# Side-chain swaps in a minibinder against CmtR

Target, the HTH-type transcriptional regulator CmtR: MLTCDVRESALARLGRALADPTRCRILVALLDGVCYPGQLASHLGLTRSNVSNHLSCLRGCGLVVASYEGRQVRYALADSHLARALSELVQVVLAVDTGQPCGGEQTTFGDKDDVPASR

Starting binder, a 66-residue minibinder: SEQRQRQLEAIIARLLARLLYAREKARETGDQEELERDVSGAFAQFADDLERHIEEGRREAAAQQQ

Co-folded model of the target and the binder:
Amino acid sequence: MLTCDVRESALARLGRALADPTRCRILVALLDGVCYPGQLASHLGLTRSNVSNHLSCLRGCGLVVASYEGRQVRYALADSHLARALSELVQVVLAVDTGQPCGGEQTTFGDKDDVPASR
Amino acid sequence: SEQRQRQLEAIIARLLARLLYAREKARETGDQEELERDVSGAFAQFADDLERHIEEGRREAAAQQQ
Repeated sequence: MLTCDVRESALARLGRALADPTRCRILVALLDGVCYPGQLASHLGLTRSNVSNHLSCLRGCGLVVASYEGRQVRYALADSHLARALSELVQVVLAVDTGQPCGGEQTTFGDKDDVPASR
Repeated sequence: SEQRQRQLEAIIARLLARLLYAREKARETGDQEELERDVSGAFAQFADDLERHIEEGRREAAAQQQ
């Protein structure tokens, strides 16, 4: 019973974070292995202080954890099941090929270009 | 309970349906700003639904302790 409520509350906090486009971009970048605040800022076109503020809020909400590695702080998603769920959600919401998919061999050949032919 | 589980499943199903619809629409239009709005809106609704679901469960548990 209490475990159920804790999980539902965590899902609600995740939903609230993903409703914020900047926090959503940060969470997705963490999936891509961009785990340091300076790299996140560069990757997302945000200021270092803006990223740090978002990471602080995400950590306070229990969505990310910080690992202290001496001179650097590495952020990661707080739970491997969360990371897996976000990875699946990224596949659902990625609608546009940016021209540089991971791996460099992803095709965007949709059957839509062949619809006039038959299938 | 079964009722609470069905409500949770409905909340999740609604989120997934909205995300899939947003993805398909964006694949056809190429409109990234619309996709971002649709995704943000879907998660806002999801968070609202879950917060309501959690509060309803708390009220039901408190009422049963009466």

The site lay on helical stretches of the target around Asp5 to Arg25 and Leu89 to Val93, together with the loop from Leu94 to Val96. The binder had two helices, and its starting sequence could not be placed on the target with confidence. All structures and binding outcomes here were predicted by computation, and none was measured. Each variant was compared with the reference, the best design up to that point, and its swaps were carried forward only if it improved on that design.

## R23L

The swap R23L, in the binder's first helix, was computed to be unfavorable. It exchanged a charged hydrogen-bond donor for a hydrophobic side chain, but neither version docked reliably, so no contact could explain the difference.

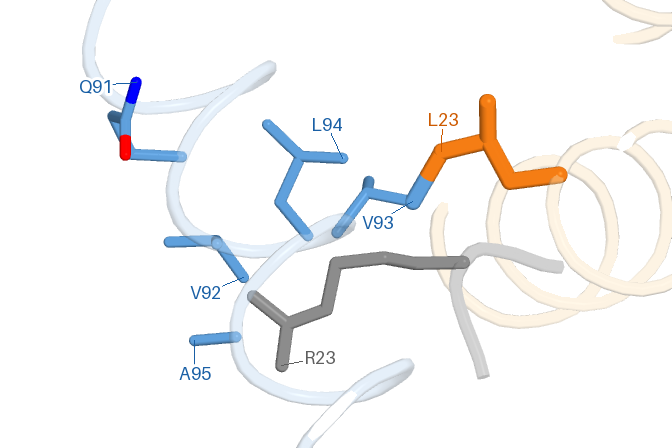
R23L beside target Gln91 to Ala95, with the old side chain gray, the new one orange and target residues blue. In every panel, a dashed line is a polar contact in that particular model; the discussion ignores those that don't recur across predictions.

## S40N

In the second helix, S40N was computed to be favorable, and the variant became the reference. A defined complex emerged, in which binder Asn40 hydrogen-bonded to the backbone of target Leu18 and rested against target Ala19 and Pro21. Asparagine reaches farther than serine, and its amide probably supplied an anchor that the short hydroxyl could not.

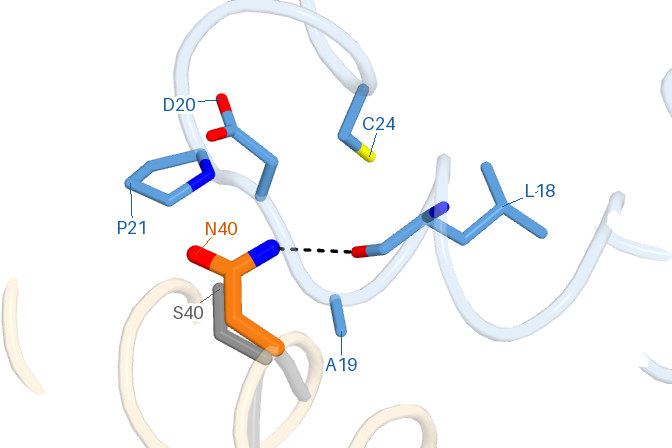
S40N near target Leu18, Ala19 and Pro21, with the old binder superimposed on the new pose.

## L20F+R23L

Combining L20F with R23L was computed to be strongly unfavorable. Binder Leu20 had only grazed target Val92, whereas binder Arg23 had hydrogen-bonded to the Val92 backbone and lain against target Val96. The variant had no dependable placement. Leucine cannot make that side-chain hydrogen bond, and the larger phenylalanine may also have crowded the interface.

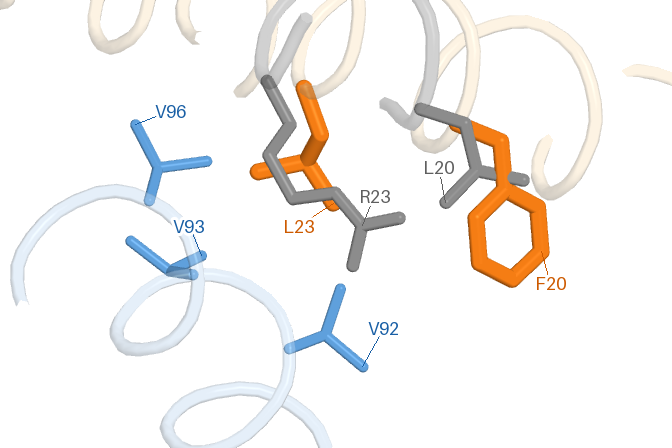
L20F and R23L beside target Val92, Val93 and Val96.

## E2P

E2P was computed to be essentially neutral and was not kept. Neither glutamate nor proline at binder position 2 made lasting contact with the target. Proline is often tolerated at the start of a helix, where its missing backbone NH costs little.

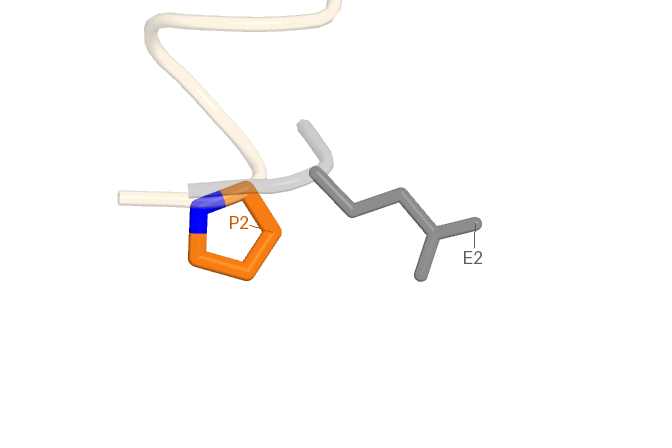
E2P, with no target residue close enough to be drawn.

## R4F+L8F

The pair R4F+L8F was computed to be highly unfavorable. Binder Arg4 had brushed target Glu8, and binder Leu8 had sat against the same residue. With two phenylalanines, the binding mode became uncertain. Bulky nonpolar rings in place of a positive charge and a smaller side chain may have suited this acidic spot poorly.

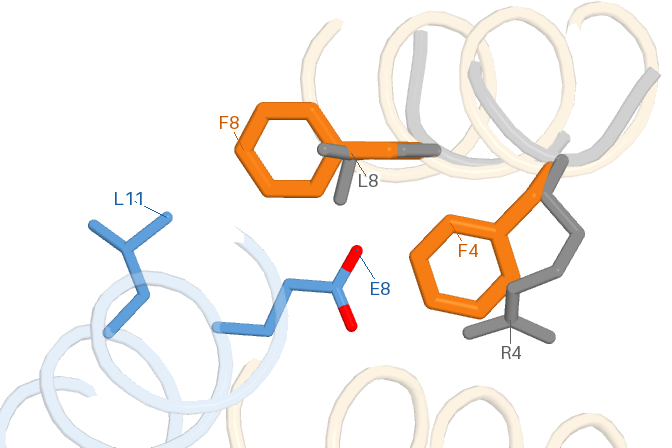
R4F and L8F near target Glu8 and Leu11, with the variant overlaid on the earlier pose.

## L35H+L50V

Together, L35H and L50V were computed to be favorable, and both entered the reference. Binder Leu35 had made only glancing contact with target Val96, while His35 lay against it and hydrogen-bonded to the backbone of target Val93. Farther along the second helix, binder Val50 kept leucine's contacts with target Glu8 and Ala12 but gave up Leu11. The new hydrogen bond was a plausible source of the gain, although neither swap was tested alone.

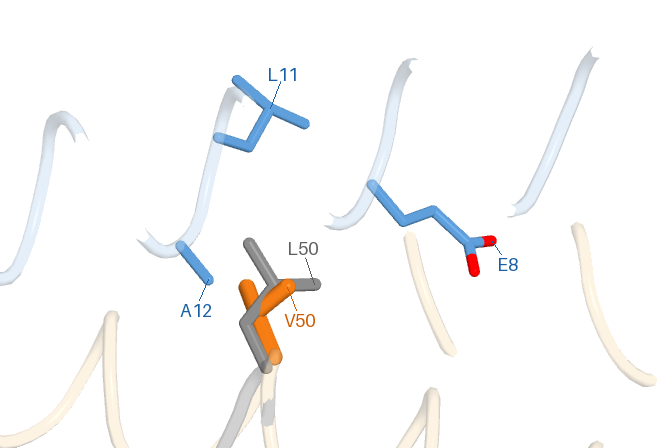
L50V beside target Glu8, Leu11 and Ala12.

## F46N

On its own, F46N was computed to be very unfavorable. The ring of binder Phe46 had covered target Leu11 and Gly15, and with asparagine the complex was no longer well defined. Glycine leaves a flat patch on a helix that a broad ring can cover, and a small polar amide was probably a poor substitute.

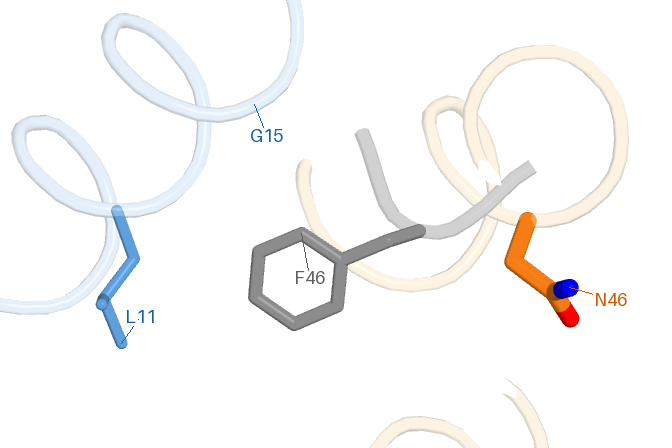
F46N near target Leu11 and Gly15, with the variant overlaid on the earlier pose.

## F43W+D48N

The variant F43W+D48N was computed to be strongly unfavorable. Binder Phe43 had nestled among target Gly15, Leu18, Ala19 and Leu89, and binder Asp48 had formed a salt bridge with target Arg16. No reliable docking remained. Tryptophan may have been too large for the hydrophobic patch, and asparagine removed the charge that complemented Arg16. Either could have been responsible.

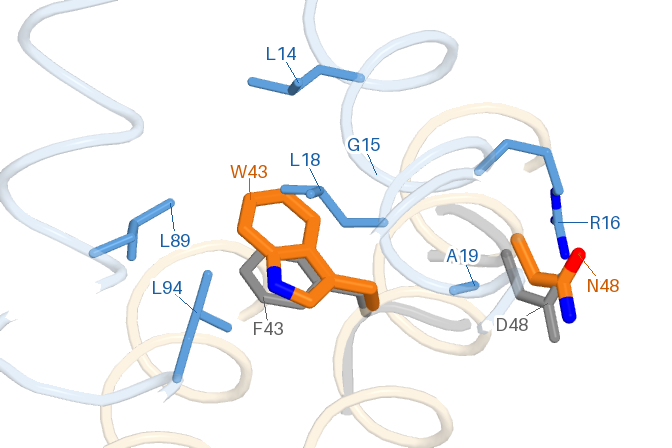
F43W and D48N near target Gly15, Arg16, Leu18, Ala19 and Leu89, with the variant overlaid on the earlier pose.

## D48P

A heavily unfavorable result was computed for D48P. The salt bridge from binder Asp48 to target Arg16 was no longer possible, and the binder's placement became doubtful. Proline also disrupts backbone hydrogen bonding in the middle of a helix, so the result could not be assigned to the lost charge alone.

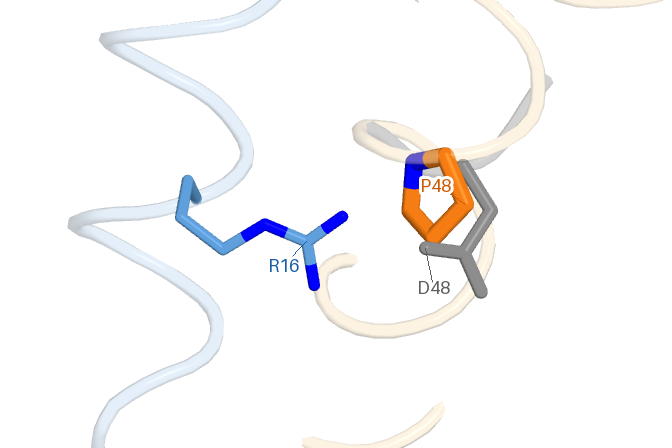
D48P beside target Arg16, with the variant overlaid on the earlier pose.

## F43I+R58Y

F43I+R58Y was computed to be markedly unfavorable, and the variant lacked a settled binding mode. Binder Arg58 had made no persistent target contact, which pointed suspicion at the loss of Phe43 from the patch around target Leu18 and Leu89. Both larger tryptophan and smaller, branched isoleucine had now fared badly there. This suggested a need for phenylalanine's shape, though each had come with a second swap.

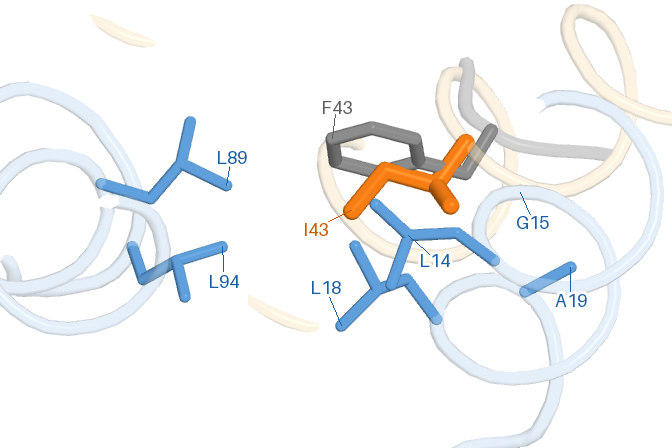
F43I near target Gly15, Leu18, Ala19 and Leu89, with the variant overlaid on the earlier pose.

## R27Q+H35F

The double swap R27Q+H35F was computed to be unfavorable. Binder Arg27 had skimmed target Asp97, and glutamine made similarly faint contacts with target Val96, Thr98 and Gly99. Binder Phe35 leaned on target Val93 but lost histidine's backbone hydrogen bond and its contact with Val96. A ring without a polar nitrogen seemed insufficient here, although R27Q may have shared in the cost.

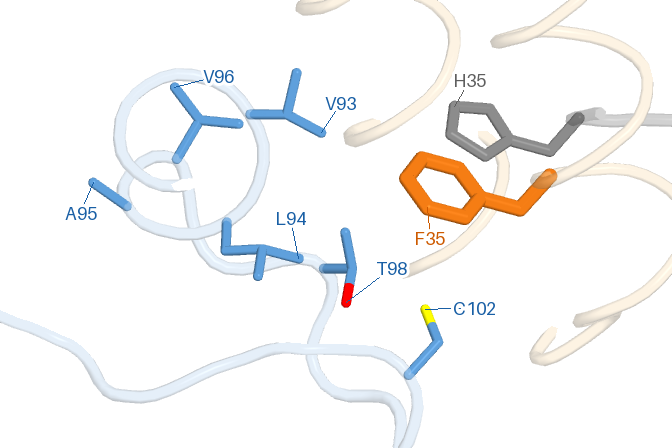
H35F beside target Val93 to Val96, Thr98 and Cys102.

## A44G

Trimming a methyl group with A44G was computed to be favorable, giving a new reference. Binder Ala44 had lightly touched target Arg16 and Ala19, and Gly44 did the same while also approaching target Gly15. Elsewhere, binder Arg27 gained a hydrogen bond to the backbone of target Ala95, and binder His35 lost its contact with target Val96. Glycine usually destabilizes a helix, but here it may have let the two proteins settle into a better fit.

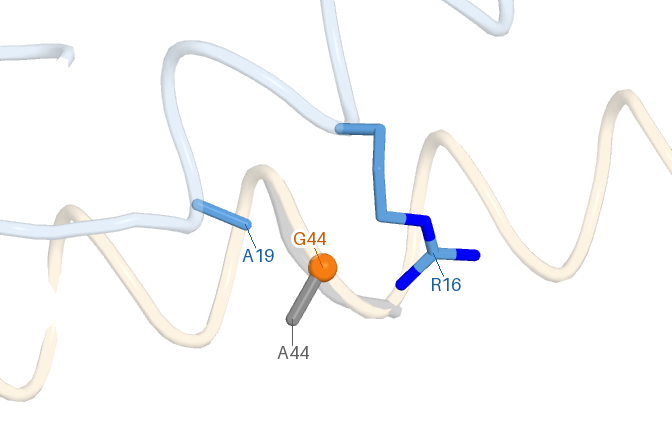
A44G opposite target Arg16 and Ala19.

## H35S

H35S alone was computed to be unfavorable. Binder His35 had hydrogen-bonded to the backbone of target Val93 and rested on target Ala95, whereas serine held no lasting contact. The bond from binder Arg27 to Ala95 also disappeared. Taken with the leucine and phenylalanine variants, this suggested that position 35 needed both reach and a hydrogen-bonding group.

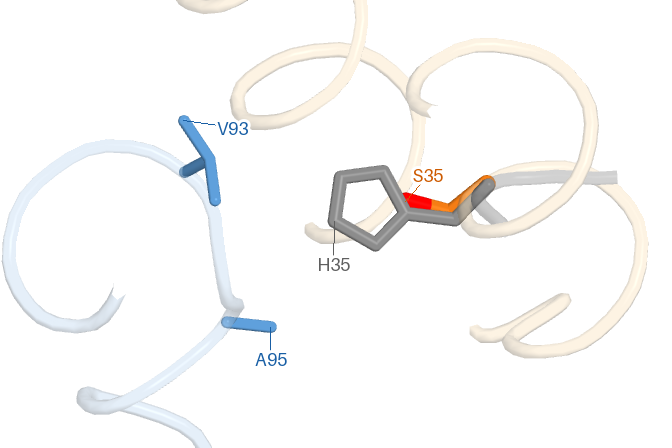
H35S near target Val93 and Ala95.

## Q32I

For Q32I the computed outcome was practically unchanged, so the reference stayed. Binder Gln32 had just reached target Ala95, and isoleucine did not engage the target consistently. The variant also lost the hydrogen bond from binder Arg27 to Ala95 and a salt bridge from binder Glu36 to target Arg25. The contacts did not explain why these losses cost so little, and neither interaction appeared indispensable.

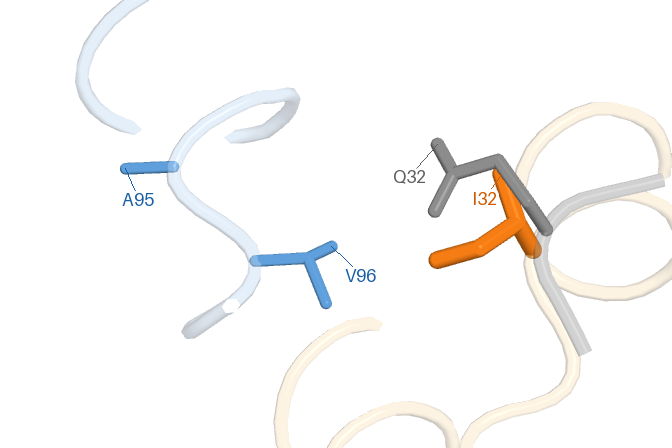
Q32I near target Ala95 and Val96.

## I54Y

The swap I54Y was computed to be severely unfavorable. Binder Ile54 had fitted against target Glu8 and Ser9, and with tyrosine no trustworthy complex was obtained. The long, rigid ring probably could not be accommodated where a compact aliphatic side chain had met the target helix.

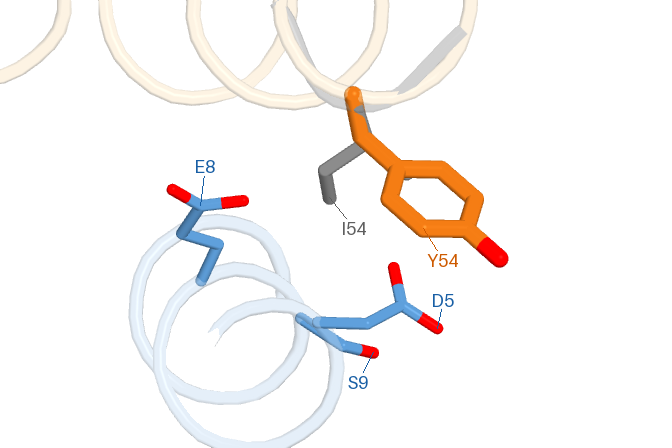
I54Y near target Asp5, Glu8 and Ser9, with the variant overlaid on the earlier pose.

## N40S+H53W

Pairing N40S with H53W was computed to be strongly unfavorable. It removed binder Asn40, with its bond to the target Leu18 backbone, and binder His53, which had hydrogen-bonded to target Glu8. Docking became unreliable, as it had been with serine at position 40 in the starting design. The reversion may therefore have been enough, leaving the effect of tryptophan unresolved.

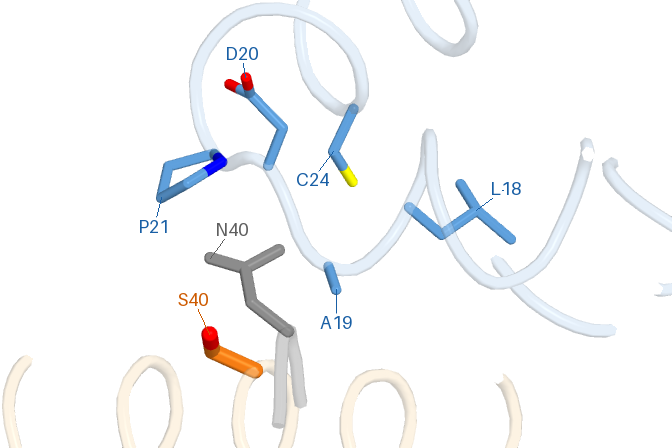
N40S beside target Leu18 to Pro21 and Cys24.

## Q32Y+E34Q

Q32Y+E34Q was computed to be favorable, and both swaps were carried forward. Where glutamine had only skirted target Ala95, binder Tyr32 lay against both Ala95 and Val96. Binder position 34 stayed clear of regular target contact as either glutamate or glutamine. The broad ring probably covered the hydrophobic loop in a way that isoleucine had not, although removing the charge at position 34 could also have helped.

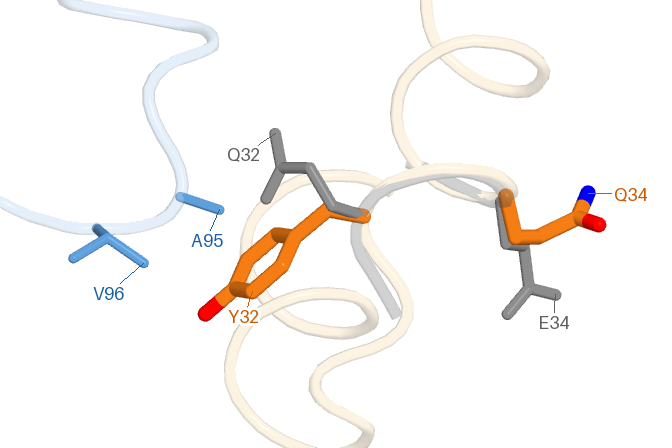
Q32Y and E34Q with target Ala95 and Val96.

## R27E+N40F

The combination R27E+N40F was computed to be highly unfavorable. Binder Glu27 touched target Val96 but could not donate arginine's hydrogen bond to the Ala95 backbone. Binder Phe40 kept the contacts with target Ala19 and Pro21 and added Cys24, yet forfeited the bond to the Leu18 backbone. Binder Tyr32 also came away from target Ala95, and binder Phe43 from target Gly15. The added nonpolar contact apparently did not compensate for the lost backbone anchoring and looser fit.

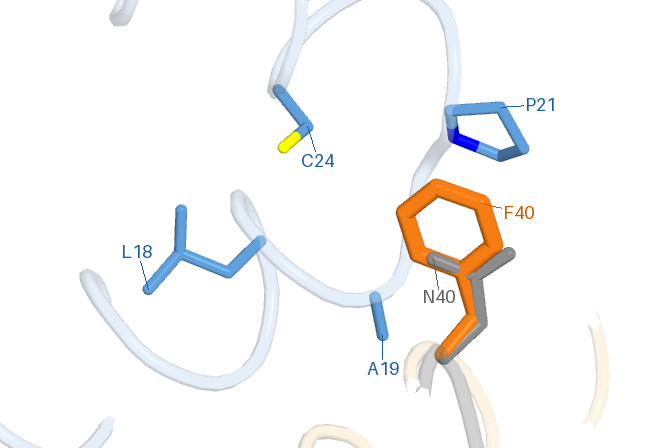
N40F near target Leu18, Ala19, Pro21 and Cys24, with the old binder superimposed on the new pose.

## N40G+V50R

With N40G+V50R, the computed effect was very unfavorable, and the binder could not be positioned with confidence. Glycine removed the amide that had tied binder position 40 to target Leu18. Arginine replaced binder Val50, which had sat against target Glu8 and Ala12. Although it might have paired with Glu8, it may have been too long for a space that had accepted leucine and valine. The two effects could not be separated.

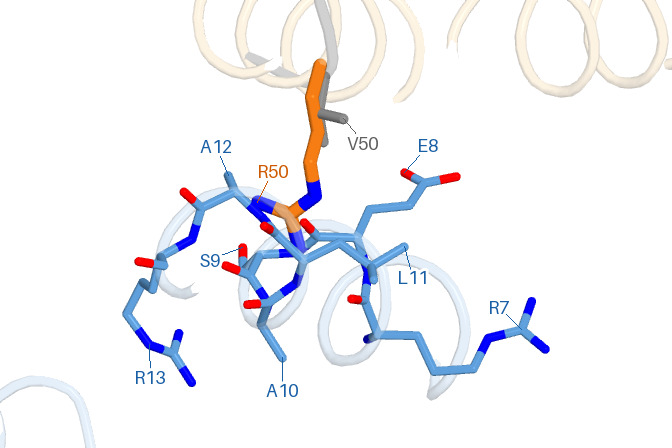
V50R near target Arg7 to Arg13, with the variant overlaid on the earlier pose.

## The best design

The best design carried Q32Y+E34Q+L35H+S40N+A44G+L50V, all in the second helix or at its start. Its predicted binding was far better than that of the starting design, and its interface was modelled with confidence.

Final sequence: SEQRQRQLEAIIARLLARLLYAREKARETGDYEQHERDVNGAFGQFADDVERHIEEGRREAAAQQQ

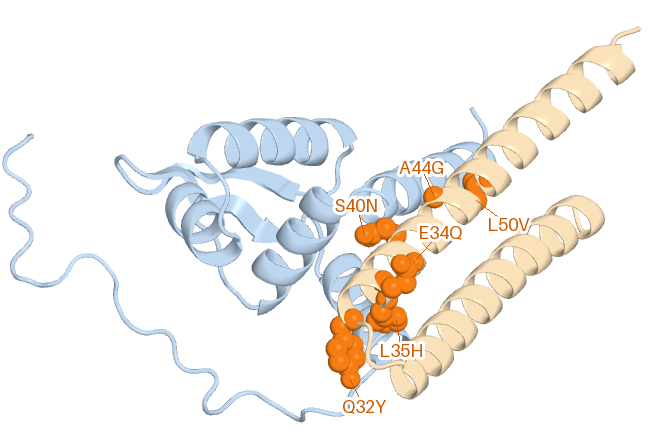
The final complex, with the target pale blue, the binder pale orange and the side chains that differ from the start as orange spheres.

## What the predictions favored against CmtR

At the center of the interface, the predictions favored phenylalanine at binder positions 43 and 46, covering target Leu11, Gly15, Leu18, Ala19 and Leu89. Nearby they favored a minimal residue, glycine, at binder position 44, and aliphatic side chains at 50 and 54 against target Glu8, Ser9 and Ala12.

Around this core, they favored polar side chains long enough to reach the target backbone. The clearest was binder Asn40 at target Leu18, followed by binder His35 at target Val93. Binder Arg23 and Arg27 bonded in the same manner to target Val92 and Ala95, with less direct evidence of their value. The target's hydrophobic stretch was further covered by binder Leu19 and Val39 at Val93, and by binder Tyr32 at Ala95 and Val96.

Charged target residues had complementary partners in the final model. Target Arg16 paired with binder Asp48 and Glu51, target Arg25 with binder Glu36, and target Glu8 with binder Arg4 and, through a hydrogen bond, His53.

The predictions argued against a small polar residue at binder position 46, a bulky ring at 54, proline at 48, and any loss of hydrogen-bonding reach at 35 or 40. On the weaker evidence of paired swaps, they also disfavored resizing binder Phe43 or placing large side chains at 4, 8, 50 and 53 in place of those that faced target Glu8.